# Reading a helical minibinder's interface with a Streptomyces STAS domain protein

Our starting design is a 91-residue minibinder that lays two helices against a mostly helical face of its target, a STAS domain-containing protein from Streptomyces.

Target sequence: MSVEAEVTVTVVDDVRIVRVAGDYDAEGAETLAHALALPAETGTSGTVVDLAKVTFADSSFLHTLLAAQYRHQTSGIPLVLAEVTPVLQRLLELTDVARAFTVAQTVPTATETVHARKSSTRRQ

Starting binder: SSERIEEFVDELLDMADRALKRFARAPPEEDELIESIFEVLISVLEEAAEDPELPEEKKEEIRERLRKLKEALEEVKRRRERRRRRRRRRR

This is the structural model for those sequences.
Amino acid sequence: MSVEAEVTVTVVDDVRIVRVAGDYDAEGAETLAHALALPAETGTSGTVVDLAKVTFADSSFLHTLLAAQYRHQTSGIPLVLAEVTPVLQRLLELTDVARAFTVAQTVPTATETVHARKSSTRRQ
Amino acid sequence: SSERIEEFVDELLDMADRALKRFARAPPEEDELIESIFEVLISVLEEAAEDPELPEEKKEEIRERLRKLKEALEEVKRRRERRRRRRRRRR
């Protein structure tokens, strides 16, 4: 049986964790765009995109991530990419798009990064 | 929030400038990748050009860059079509 495209959302410590798994085409990119949409129903401190299971990515996937980043910037909500695979990292570097994103190695580190970014926009 | 938007737009514009520079000197085998980069940047910048929170001067900067990107996209597409026709005619 083949693994179908799948986007799941969980919330940890008020951060939306959007896990991307499977093979993506334009329909999969649209599913991801919906999952990354703002305003979020839960996990309003920020968004982590868990990319550990991404083994195939094309321009529609990159467009989805960039558009989501633009939307998060306009809303003042951090977005952090986590678990970037070597294949996706190479694509981001080859396209010179990597600079648009904040990247963390792990989901827990990405969550900490979201909280650090949230705290820097509020004076404590 | 317009300061945060402007910062990200500046990054997008910088990416566009680098993509245009790369196209000017890239070997033909990079044309497919460059076409993809142009399409992605055009799509996101078109969305940004319609953002009411951006100052008009920033929107004009976006529109100028969009014009350059669209011209370059058309050029890379023509260049790729010529190469595909040549490859099909080889013996």

From the binder's first helix, I5 and F8 rest on target Y70, M15 meets target V97, and R18 pairs with target D96. The second helix runs past target L94, T95, S59, H63 and R71, and the loop beyond it returns to Y70.

All structures and effects here are computed, and none has been confirmed by experiment. Each candidate carries one binder mutation and is compared with the baseline, the best design so far.

## 1. M15R

It would seem that M15R leaves predicted affinity for the target far lower. Binder M15, in the first helix, lies against target V97, whereas the arginine candidate cannot be placed with confidence. A plausible reading is that this greasy spot, close to target R99, takes poorly to a positive charge. Methionine stays.

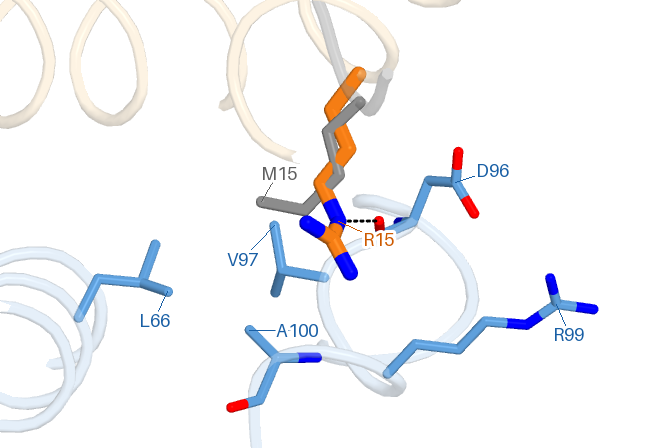
M15R beside target L66, D96, V97, R99 and A100, with the old side chain gray, the new one orange and target residues blue. Here and below, any dashes link polar atoms that lie close in one sampled model; the description keeps to bonds found in a majority of the models.

## 2. D51R

In our computational screen, D51R is predicted to weaken binding greatly. Binder D51 sits in the loop after the second helix and hydrogen-bonds to target Y70. With arginine, no reliable arrangement of the complex emerges. Aspartate is a good acceptor for a tyrosine hydroxyl and arginine is not, which may explain the loss. We keep D51.

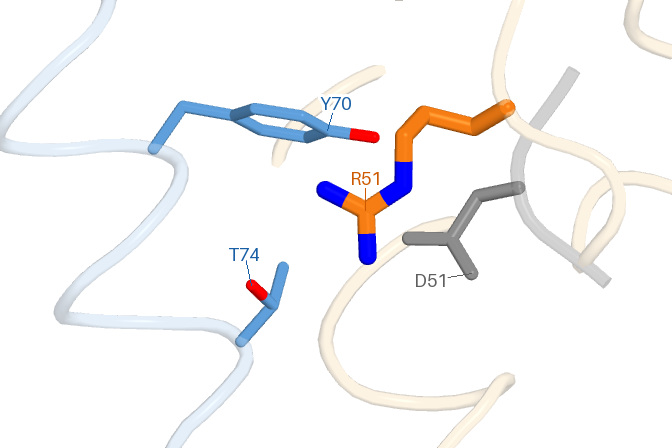
D51R with target Y70 and T74.

## 3. R18W

Provided R18W is present, the binder's hold on the target is expected to loosen. Binder R18, in the first helix, forms a salt bridge with target D96, despite lying near the like charge of target R99. Tryptophan instead packs on target L94, T95 and D96, and binder M15 and L33 gain contacts too. The added packing apparently cannot repay the lost salt bridge, and the baseline stands.

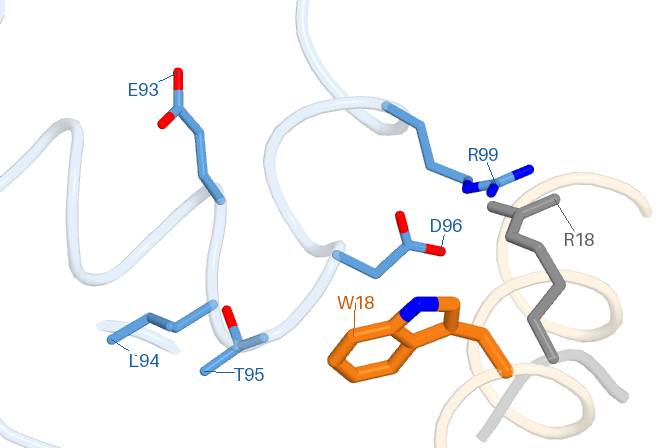
R18W among target E93, L94, T95, D96 and R99.

## 4. E53Q

Following E53Q, the target is predicted to be bound better than by the baseline. This loop residue only grazes target T74, as either glutamate or glutamine, although binder E47 now packs on target Y70. Removing a negative charge from an acidic loop may help, but the contacts give no clear explanation. E53Q enters the baseline.

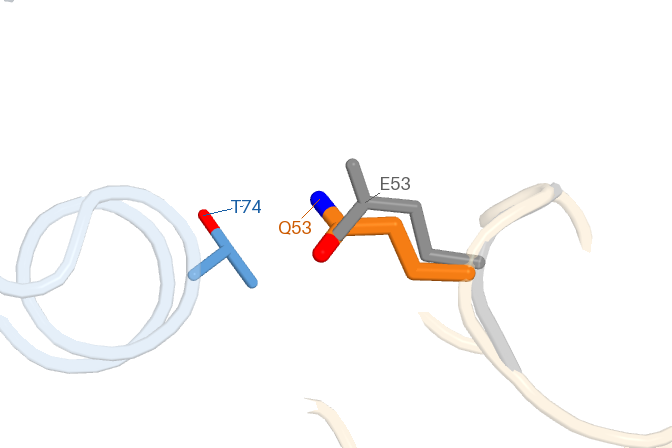
E53Q near target T74.

## 5. D31L

It would seem that D31L leaves predicted affinity about where it was. Position 31, early in the binder's second helix, makes no lasting contact with the target as aspartate or as leucine. A hydrophobic side chain presumably has nothing to bury itself against here, and the mutation is not adopted.

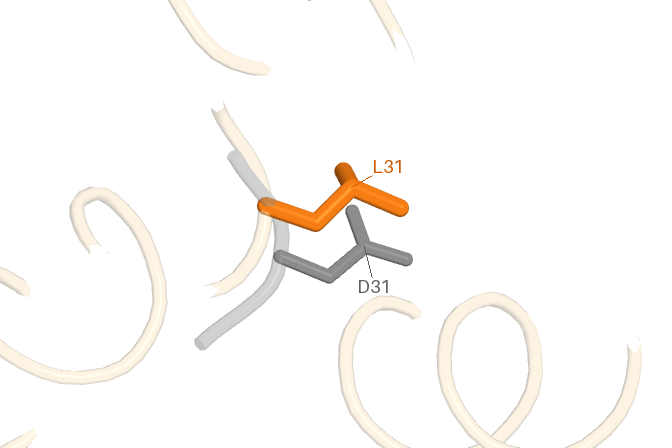
D31L, with no target residue close enough to be drawn.

## 6. F8Q

In our computational screen, F8Q is predicted to weaken binding sharply. Binder F8, in the first helix, packs on target Q69, Y70, Q73 and A100; glutamine retains only Y70 and Q73. Binder R4, L12 and M15 pick up contacts, while binder E11 loses its packing on target R99, and binder E47 its packing on Y70. Perhaps a polar amide is costly to bury in this spot. The candidate is set aside.

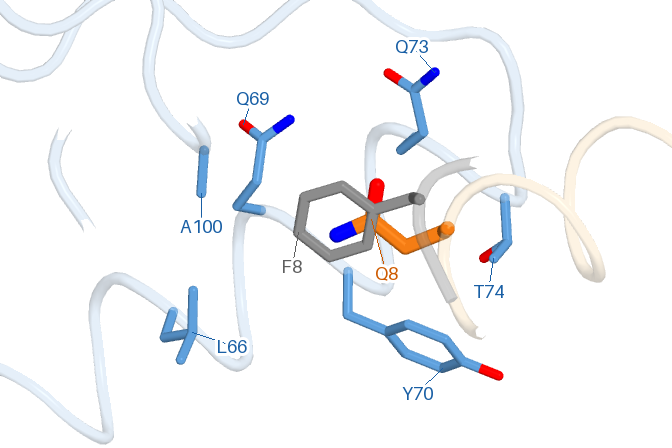
F8Q amid target L66, Q69, Y70, Q73, T74 and A100.

## 7. R4L

Provided R4L is present, the binder's modelled hold on the target stays much the same. Binder R4, near the start of the first helix, leans on target Q73. Leucine hardly reaches it, while binder L33 gains packing on target L94. The arginine's contact seems to matter little in this baseline, which remains unchanged.

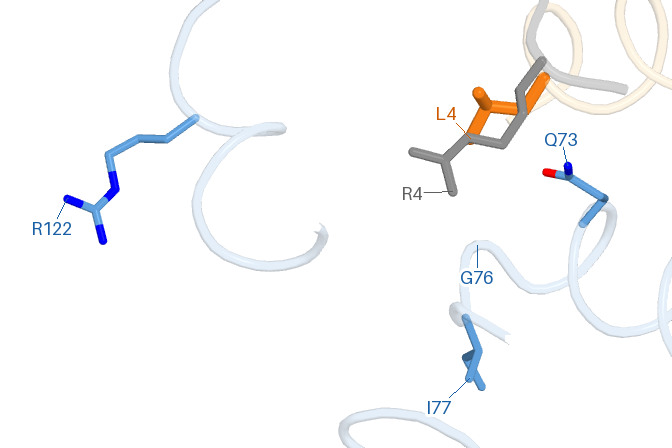
R4L with target Q73, G76, I77 and R122.

## 8. D51V

Following D51V, the target is predicted to be bound far worse than by the baseline. Valine cannot reproduce the hydrogen bond from binder D51 to target Y70, and the complex has no trustworthy placement. Since a small nonpolar residue and a long positive one both fare badly, we infer that the loop needs aspartate's ability to accept this bond. D51 remains.

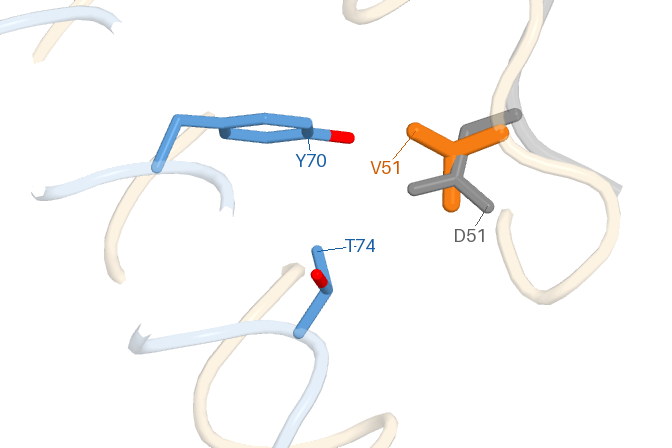
D51V laid onto the earlier design's pose, with target Y70 and T74.

## 9. F8G

It would seem that F8G leaves predicted affinity higher. Glycine gives up the packing of binder F8 and only brushes target Y70 and Q73. In exchange, binder R4 packs on target T74 and G76, and binder V9 on target Y70. Binder E11 loses its packing and salt bridge with target R99, and binder E47 comes off Y70.

Compare F8Q: loss of the ring cannot by itself account for that decline. Possibly glycine lets the helix settle against the target, while glutamine keeps bulk and adds polarity. F8G joins E53Q in the baseline.

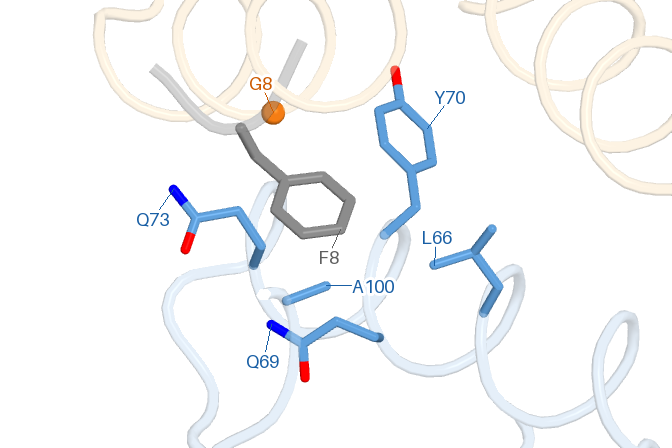
F8G beside target L66, Q69, Y70, Q73 and A100.

## 10. I5L

In our computational screen, I5L is predicted to leave binding essentially unchanged. At this position in the binder's first helix, isoleucine and leucine both rest on target T74. They match in size and hydrophobicity, and the contact appears indifferent to where the chain branches. We keep isoleucine.

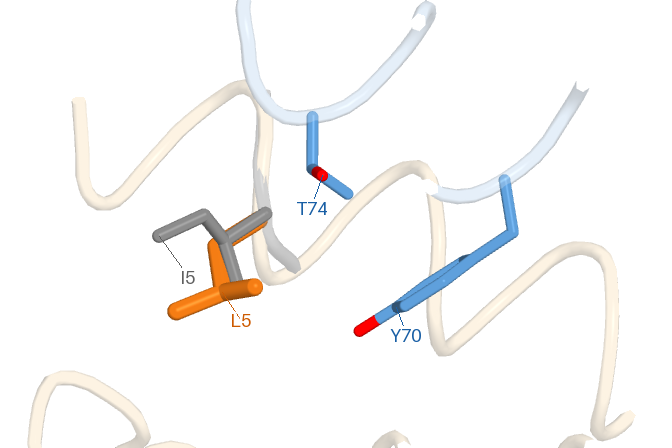
I5L next to target Y70 and T74.

## 11. I37L

Provided I37L is present, the binder's grip is expected to stay about as it is. Binder I37, in the second helix, packs on target T95. Leucine does the same, and binder L33 also comes to touch T95. Either aliphatic side chain seems to serve, so the baseline does not move.

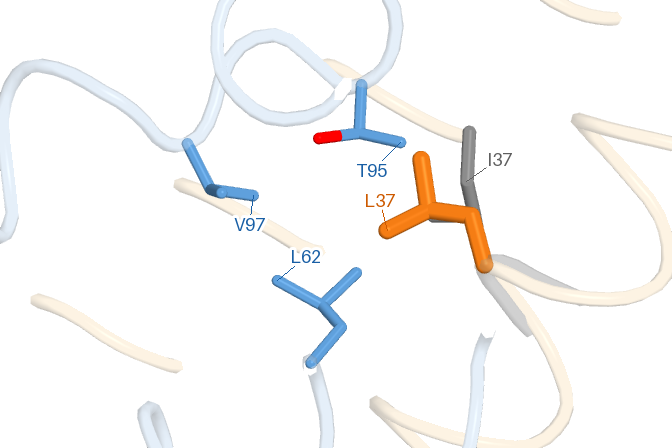
I37L with target L62, T95 and V97.

## 12. S43H

Following S43H, the target is predicted to be bound much less well than by the baseline. Binder S43, in the second helix, hydrogen-bonds to target H63. Histidine still makes a hydrogen bond to H63 and adds packing, so the contacts alone do not explain the drop. The larger ring may fit awkwardly where a small hydroxyl suffices. Serine is retained.

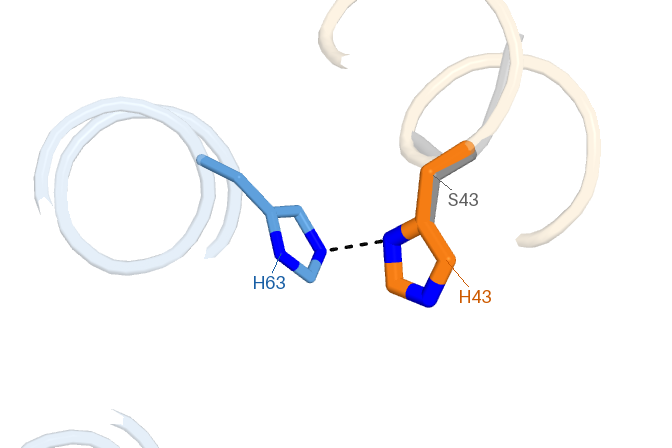
S43H facing target H63.

## 13. V40Q

It would seem that V40Q leaves predicted affinity far lower. Binder V40, in the second helix, packs on target S59 and H63. Glutamine keeps both contacts and adds a hydrogen bond to the S59 backbone, but binder R18 loses its bond to the backbone of target D96. A longer, polar side chain may disturb the seating of the helices more than the new bond is worth. Valine stays.

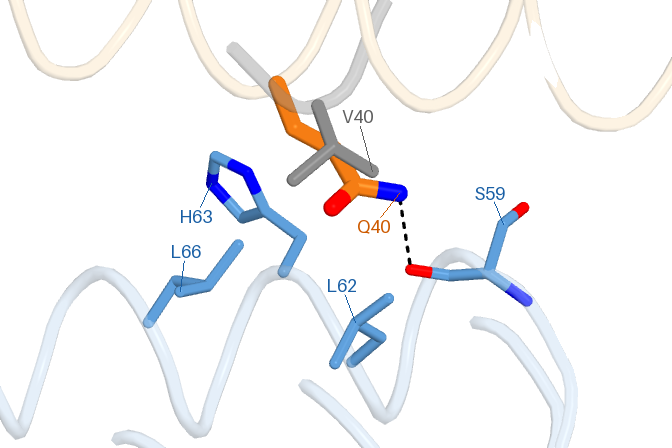
V40Q against target S59, L62, H63 and L66.

## 14. V40R

In our computational screen, V40R is predicted to weaken binding severely. Where binder V40 fits against target S59 and H63, arginine yields no dependable bound structure. Together with glutamine, this suggests a site that prefers a compact nonpolar residue, though the two candidates cannot separate size from polarity. The baseline stands.

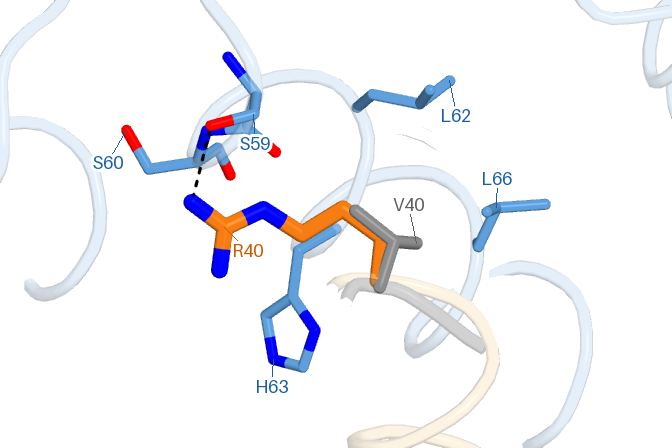
V40R with target S59, S60, L62, H63 and L66.

## 15. R18K

Provided R18K is present, the binder's hold is predicted to loosen. In this baseline, binder R18 packs on target D96, forms a salt bridge with it and hydrogen-bonds to its backbone. Lysine loses all of these, yet remains near the positive charge of target R99. Taken with R18W, this points to arginine's reach and branched hydrogen-bonding tip, beyond charge alone. R18 is kept.

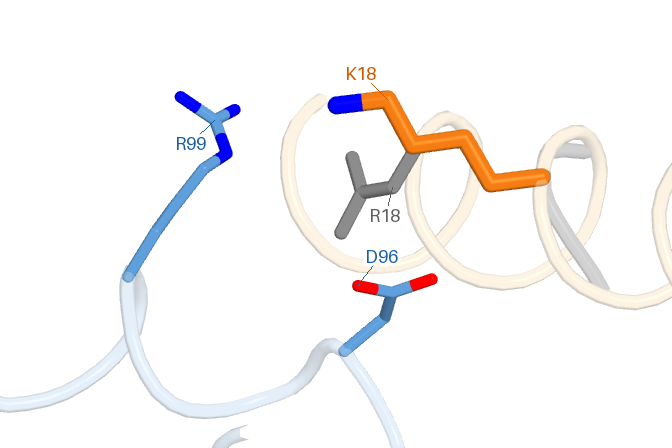
R18K near target D96 and R99.

## 16. A48I

Following A48I, the target is predicted to be bound better than by the baseline. At position 48, late in the binder's second helix, both alanine and isoleucine pack on target Y70. The larger side chain probably covers more of the ring. The gain comes even though binder R18 loses its bond to the target D96 backbone, and binder V40 and V44 stop packing on target H63 and A67, respectively. That backbone bond is therefore unlikely to be essential. A48I is adopted.

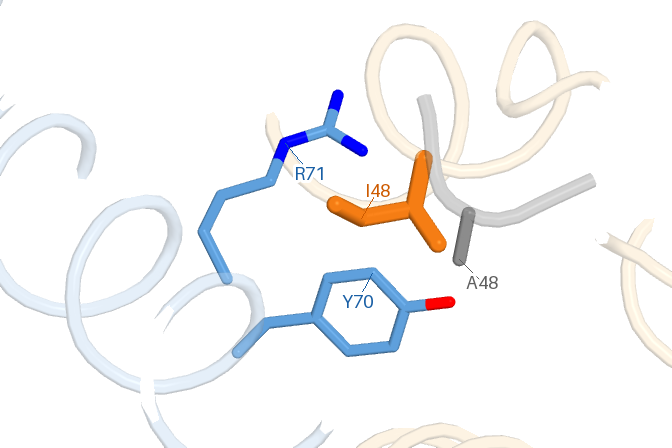
A48I beside target Y70 and R71.

## The resulting design

The best design combines E53Q, F8G and A48I. It has a confidently modelled interface and is predicted to bind far better than the starting design.

Final binder: SSERIEEGVDELLDMADRALKRFARAPPEEDELIESIFEVLISVLEEIAEDPQLPEEKKEEIRERLRKLKEALEEVKRRRERRRRRRRRRR

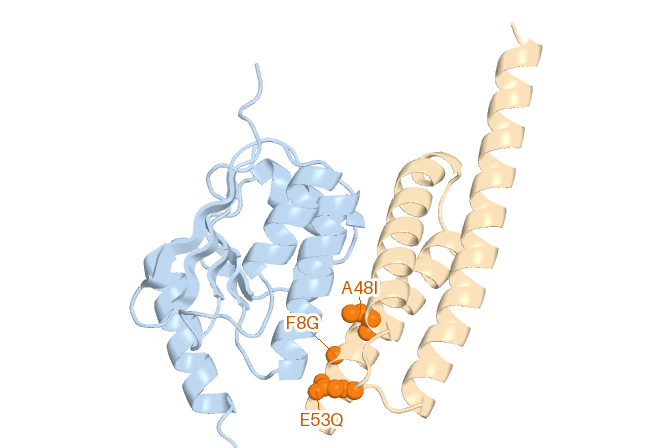
The whole final complex, with the target pale blue, the binder pale orange and the side chains that differ from the start as orange spheres.

## What this target wants from a binder

The predictions favor surrounding target Y70 with aliphatic side chains, here binder V9, L12 and I48, while binder D51 hydrogen-bonds to it. They prefer glycine at binder position 8, where glutamine is strongly disfavored, and glutamine over glutamate at 53, for unclear reasons.

Elsewhere they favor methionine at binder 15 against target L66 and V97, arginine at 18 for target D96, compact valine at 40 against target S59 and L62, and small, polar serine at 43 for target H63. Binder R22 bonds to the target L94 backbone and binder E47 pairs with target R71, though neither was varied. Leucine at binder 4, 5, 31 or 37 makes little predicted difference.

The predictions argue against long polar or charged residues at binder 40, arginine at 15, histidine at 43, and replacing R18 or D51. They do not reliably reward an extra contact, so judge each side chain by whether its size and chemistry suit the site.